Client: A helical tyrosine, just along from a pair of aspartates, stands out in the site on this barstar family protein from an unclassified Lewinella.

The target sequence is: MRTIELDGTAFDDLEGFYNEVERKLTSGLDWRVGHNLDAFNDILYGGFGVHEPHEAVNLIWRHSGRSQQVLGWPETEKYWATKVRTFHPNNRHIALARLESAKRQDGPTLYEMLCSIIREHPSLTLMEE

The starting nanobody is: QVQLVESGGGLVQAGGTLKLSCAASGSIDSFKYLAWYRQAPGKQRELVASILRGRTFYYADSVKGRFTISKDNAENTLYLRMNSLKPEDTAVYYCKAARFEEGLGYSYWGQGTQVTVSS

Modelled complex:
Amino acid sequence: MRTIELDGTAFDDLEGFYNEVERKLTSGLDWRVGHNLDAFNDILYGGFGVHEPHEAVNLIWRHSGRSQQVLGWPETEKYWATKVRTFHPNNRHIALARLESAKRQDGPTLYEMLCSIIREHPSLTLMEE
Amino acid sequence: QVQLVESGGGLVQAGGTLKLSCAASGSIDSFKYLAWYRQAPGKQRELVASILRGRTFYYADSVKGRFTISKDNAENTLYLRMNSLKPEDTAVYYCKAARFEEGLGYSYWGQGTQVTVSS
Repeated sequence: MRTIELDGTAFDDLEGFYNEVERKLTSGLDWRVGHNLDAFNDILYGGFGVHEPHEAVNLIWRHSGRSQQVLGWPETEKYWATKVRTFHPNNRHIALARLESAKRQDGPTLYEMLCSIIREHPSLTLMEE
Repeated sequence: QVQLVESGGGLVQAGGTLKLSCAASGSIDSFKYLAWYRQAPGKQRELVASILRGRTFYYADSVKGRFTISKDNAENTLYLRMNSLKPEDTAVYYCKAARFEEGLGYSYWGQGTQVTVSS
């Protein structure tokens, strides 16, 4: 079983997280994957340069306590504020509701959202350290 | 909420062919990930085949060369054509559809259809 590490000291925001994903999960690609949650989810299926499609992987998120802070409520508000402006008009109310929840510190942070995405992939075992 | 309904299962002799269908109540084109799983008695559910972003992505080694996954966007249906069936292919077959839209993940399962392959 392969082990892949995400280094929680290597990033301070969501864009930095995407860069760490590129370094650790797509380093075998000769092209660049987009920096968004959809692309992150696609990468986790495998076949993007590092692990094979549906390969069983231990994914270790090192210094995850730090990541909970840097991908906490302020970054979560920033994320949804951007999506209010960029979502299709028919879906903008969803982004606005999520932004309001984040301002109340209600619902998931970005860190929690990323972990949830990982946990939707049964072949991956997430270890938060 | 999307509903998925499998059909096309049944009893077939070894060497036979079946085509499973998974009809979706909504647009199948909206799902990036489409898959067939199966579960034999006393075993864990296993992935059989998948489509990611409209293209064939994975086949289990045990079915490679014998099974074909495909979809029909106009019919909103996912298919699994199973050739050269073996008794070890006996299982309940499930379809799965998943989509992800900007921080919103959706995943749906069908209720399953029984495939029984007699020797």

How do they meet?

Consultant: Every structure and outcome here comes from computer prediction, with no laboratory measurement. Numbering is sequential along each chain, not an antibody scheme. The binder's Y33, L52 and F57 surround that tyrosine, target Y45, while its K32 and R53 pair with target D42. Its CDR3 reaches toward target L37, F87, R98 and I117.

Client: What does F100L do in CDR3?

Consultant: By the model, this mutant is far more likely to bind, and it becomes the working design. Leucine lies against the same target residues as phenylalanine: L37, D38, N41 and I117. Its smaller size may let the loop settle, as binder E102 trades target F87 for a salt bridge with R98 and binder L104 reaches M113. Binder K32 loses its salt bridge.

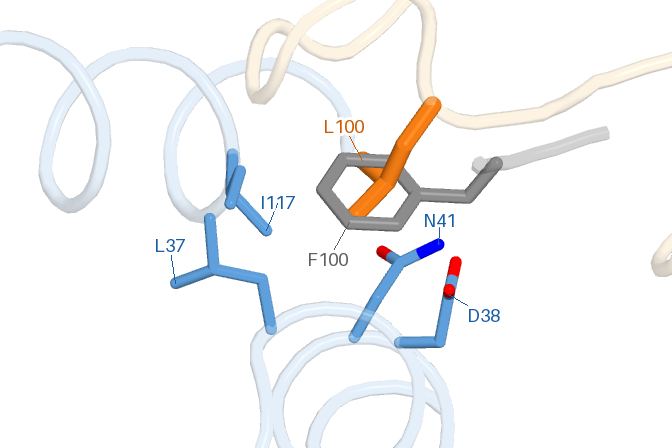
F100L beside target L37, D38, N41 and I117, with the old side chain gray, the new one orange and target residues blue. Only one of the repeated predictions is pictured each time, with dashes for its possible hydrogen bonds; the text goes by what most predictions agree on, which may be fewer bonds.

Client: And R53V/Y58W/Y106N, across CDR2 and CDR3?

Consultant: Predicted binding becomes far less likely, with no reliable placement on the target. Valine cannot keep R53's salt bridge to target D42, but Y58's contact with target H54 and Y106's light touch on E120 are also at stake, so the cause is uncertain.

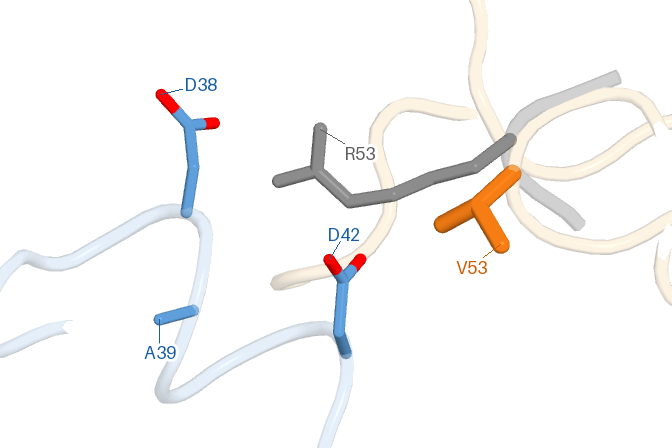
R53V overlaid on the earlier pose, near target D38, A39 and D42.

Client: What about G103Y in CDR3?

Consultant: The model finds it much less likely to bind and cannot place it with confidence. The glycine grazes target L37, M113 and I117, and the loop in its present form may be unable to accommodate a ring.

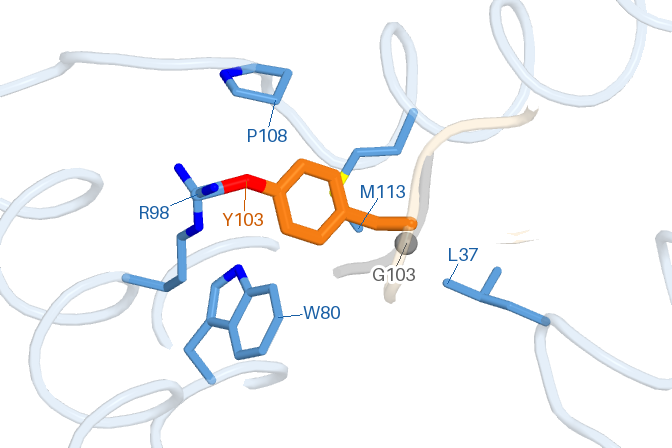
G103Y near target L37, W80, R98, P108 and M113.

Client: How does L52I/F57I/E102K fare?

Consultant: Its modelled chance of binding falls sharply, and no convincing complex forms. In CDR2, L52 and F57 both rest on target Y45, and isoleucines may fit it poorly. E102K also puts a positive charge where glutamate pairs with target R98. Any of these could be responsible.

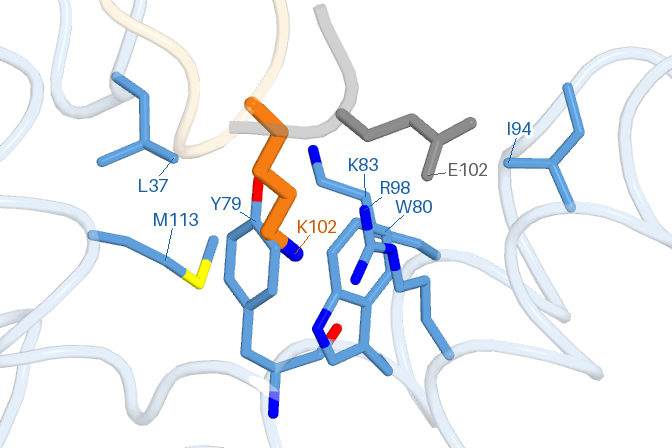
E102K on the earlier pose, with target L37, Y79, W80, K83, I94, R98 and M113.

Client: Suppose CDR1 takes Y33W.

Consultant: That mutant is far less likely to bind, by the model, and its position is uncertain. The tyrosine sits against target Y45 and H54 and hydrogen-bonds to the histidine. Tryptophan is bulkier and lacks the hydroxyl, so it probably fits less well.

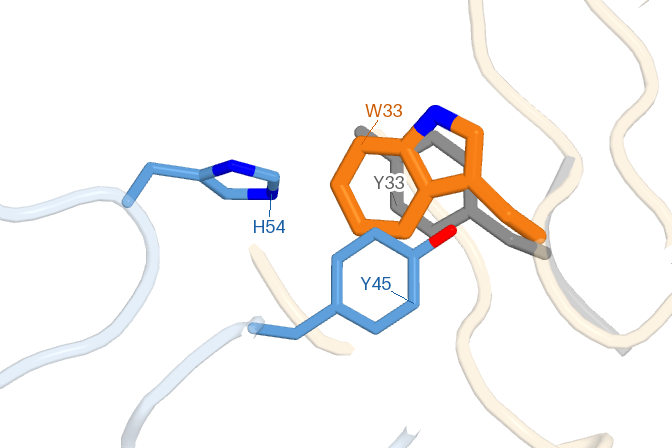
Y33W superimposed on the earlier pose, beside target Y45 and H54.

Client: What comes of Y33A/F57W/Y58R/Y106N?

Consultant: The predicted likelihood of binding drops steeply, leaving no dependable pose. The binder's Y33, F57 and Y58 all contact target H54, so changing them together may dismantle that aromatic cluster. Their effects cannot be separated from that of Y106N.

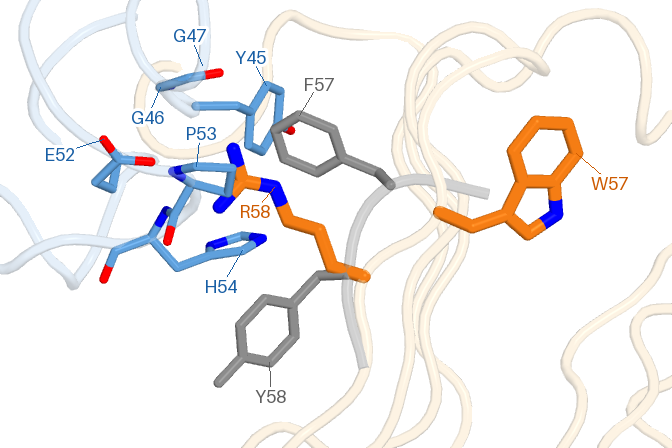
Y58R and F57W on the earlier pose, near target Y45, G46, G47, E52, P53 and H54.

Client: And R53K/F57K/L100I?

Consultant: Binding is much less likely in the model, which settles on no clear arrangement. Lysine keeps R53's charge but has less reach toward target D42. F57K removes a ring from target Y45 and P53, and L100I moves a branch point beside target L37. None is isolated here.

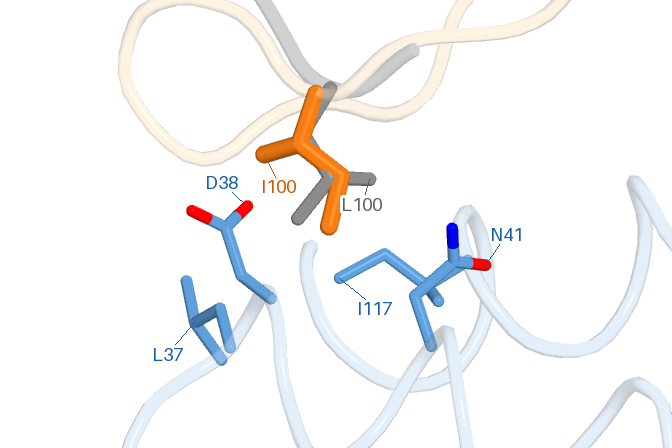
L100I with target L37, D38, N41 and I117.

Client: What does S107K do late in CDR3?

Consultant: It is less likely to bind, by the model. Serine hydrogen-bonds to target E120 through both backbone and side chain, and lysine substitutes a salt bridge. Binder K32 and R53 gain bridges to target D38, but L100 loses D38 and L104 loses M113. The added charge pairs apparently do not repay the lost fit.

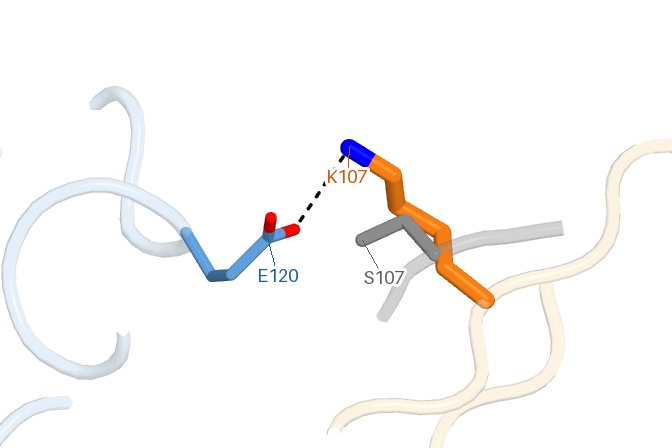
S107K next to target E120.

Client: What about R53M alone?

Consultant: The model rates it far less likely to bind, with no trustworthy pose. Methionine is long but uncharged, which suggests that arginine's salt bridge to target D42 is an anchor.

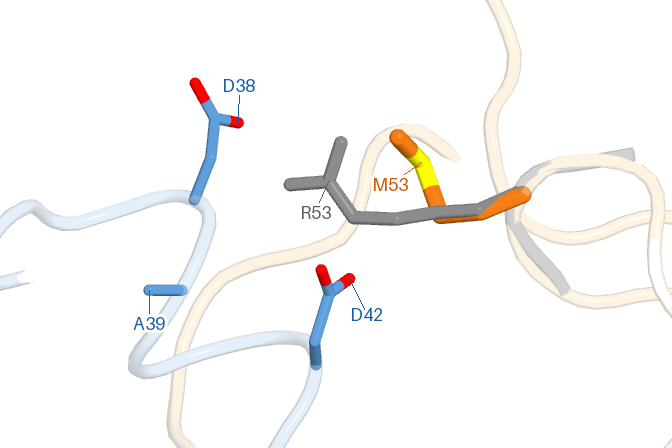
R53M laid over the earlier pose, near target D38, A39 and D42.

Client: And K32S in CDR1?

Consultant: This one is more likely to bind, by the model, and becomes the working design, F100L/K32S. The lysine has no consistent partner by now, whereas serine lightly touches target N41 and D42. Binder R53 adds a salt bridge to target D38, perhaps because a competing positive side chain is gone.

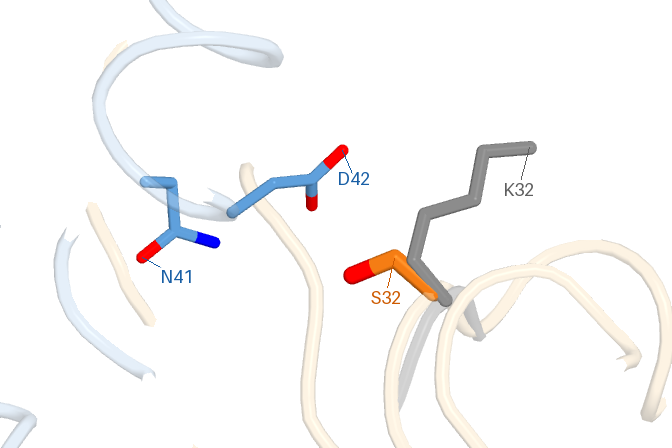
K32S beside target N41 and D42.

Client: How does G103Y do on this background?

Consultant: The mutant is far less likely to bind in the prediction, again without a settled pose. Changing CDR1 seemingly does nothing to help this CDR3 fit a ring by target L37, M113 and I117.

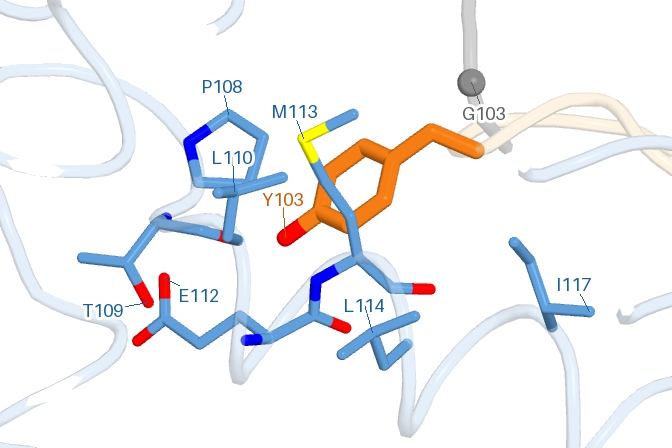
G103Y on the earlier pose, with target P108, T109, L110, E112, M113, L114 and I117.

Client: What about L52V in CDR2?

Consultant: Its predicted chance of binding is much lower, and the complex is poorly defined. Leucine nestles against target Y45 and F48, and in this setting the shorter valine may leave a gap.

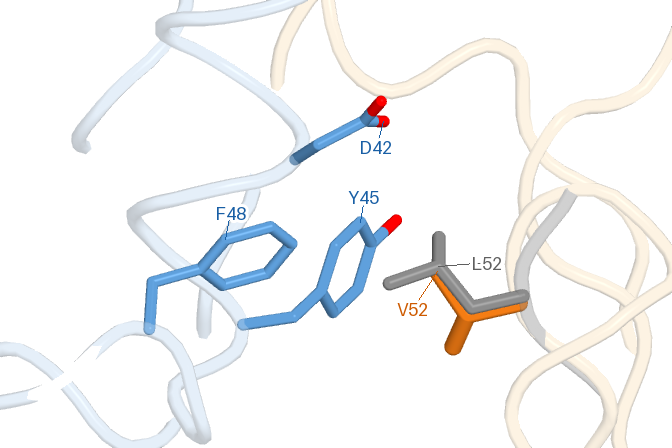
L52V overlaid on the earlier pose, beside target D42, Y45 and F48.

Client: And L100R/E102G/G103Y/S107K, all in CDR3?

Consultant: By the model it is more likely to bind, so all four mutations enter the working design. The pose shifts. Binder R100 leaves target L37 and I117 and forms a salt bridge with E120, while K107 lets go of that glutamate. G102 gives up the bridge to target R98 but hydrogen-bonds to D38 through its backbone. Y103 now lies among target Y79, W80, R98, M113 and I117, with a backbone hydrogen bond to Y79, and binder E101 engages F87 and H88. The new glycine may let the loop seat the tyrosine, though no single mutation can take the credit.

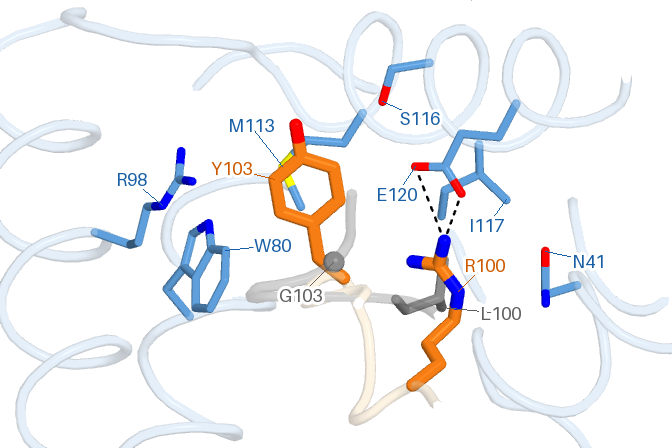
G103Y and L100R with target N41, W80, R98, M113, S116, I117 and E120.

Client: What does R53M/Y58L/G102N give?

Consultant: A mutant the model considers much less likely to bind and cannot position reliably. It removes the charge facing target D42 and the ring on P53 and H54, and may stiffen the backbone that meets D38. R53M's earlier result makes it a suspect.

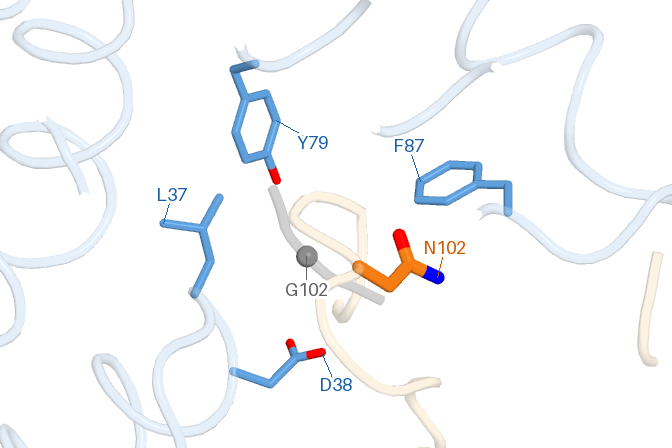
G102N near target L37, D38, Y79 and F87.

Client: How about R100Y/E101L/G102D/Y103G?

Consultant: The modelled likelihood of binding falls a long way. Binder Y100 contacts target L37, N41 and I117 but loses the E120 bridge, which binder K107 picks up. L101 loses the hydrogen bonds to target H88 and N91. D102 pairs with target K83 yet sits near the like-charged D38, and G103 only skims the pocket tyrosine fills. The losses probably add up.

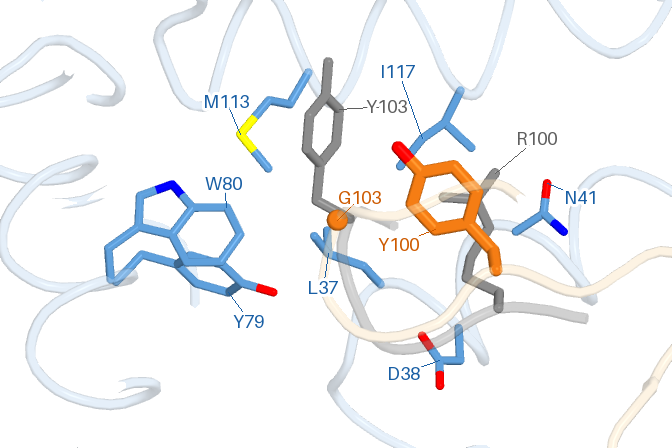
Y103G and R100Y with target L37, D38, N41, Y79, W80, M113 and I117.

Client: And L52V/A98S/Y106F?

Consultant: Binding is more likely, by the model, and these mutations are kept. Binder V52 holds target Y45 and F48 and adds D42. In CDR3, S98 brushes target Y45, where alanine has no regular contact, and F106 just touches N91. Binder S32, S50 and R53 gain hydrogen bonds to target D42, H54 and the V33 backbone, respectively, while F57 leaves Y45, G46 and P53. Valine's effect seems to depend on its surroundings, though which change helps is unresolved.

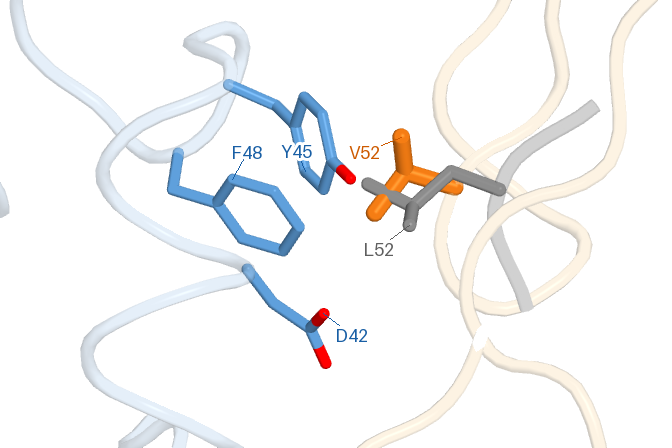
L52V against target D42, Y45 and F48.

Client: Which design is best overall?

Consultant: This one, with K32S/L52V/A98S/F100R/E102G/G103Y/Y106F/S107K relative to the start. It is predicted to be far more likely to bind, with a confidently modelled interface.

Its sequence is: QVQLVESGGGLVQAGGTLKLSCAASGSIDSFSYLAWYRQAPGKQRELVASIVRGRTFYYADSVKGRFTISKDNAENTLYLRMNSLKPEDTAVYYCKASRREGYLGFKYWGQGTQVTVSS

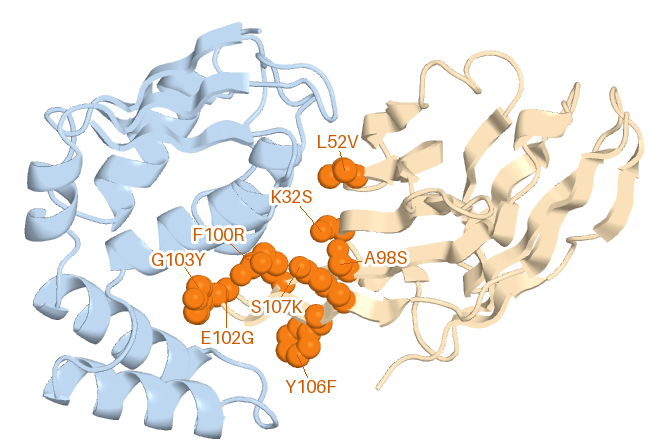
The final complex, with the target pale blue, the binder pale orange and changed side chains as orange spheres.

Client: So what does this target want?

Consultant: The predictions favor arginine at binder position 53 against target D42, with a small polar residue at 32. Around target Y45, F48 and H54 they favor tyrosines at 33 and 58 and an aliphatic residue at 52. In CDR3 they favor a combination: R100 reaching target E120, E101 bonding to H88 and N91, a flexible G102, and Y103 in the pocket by W80 and M113. They argue against neutralizing R53, enlarging Y33, adding salt bridges at the expense of fit, or using G103Y or L52V without supporting changes.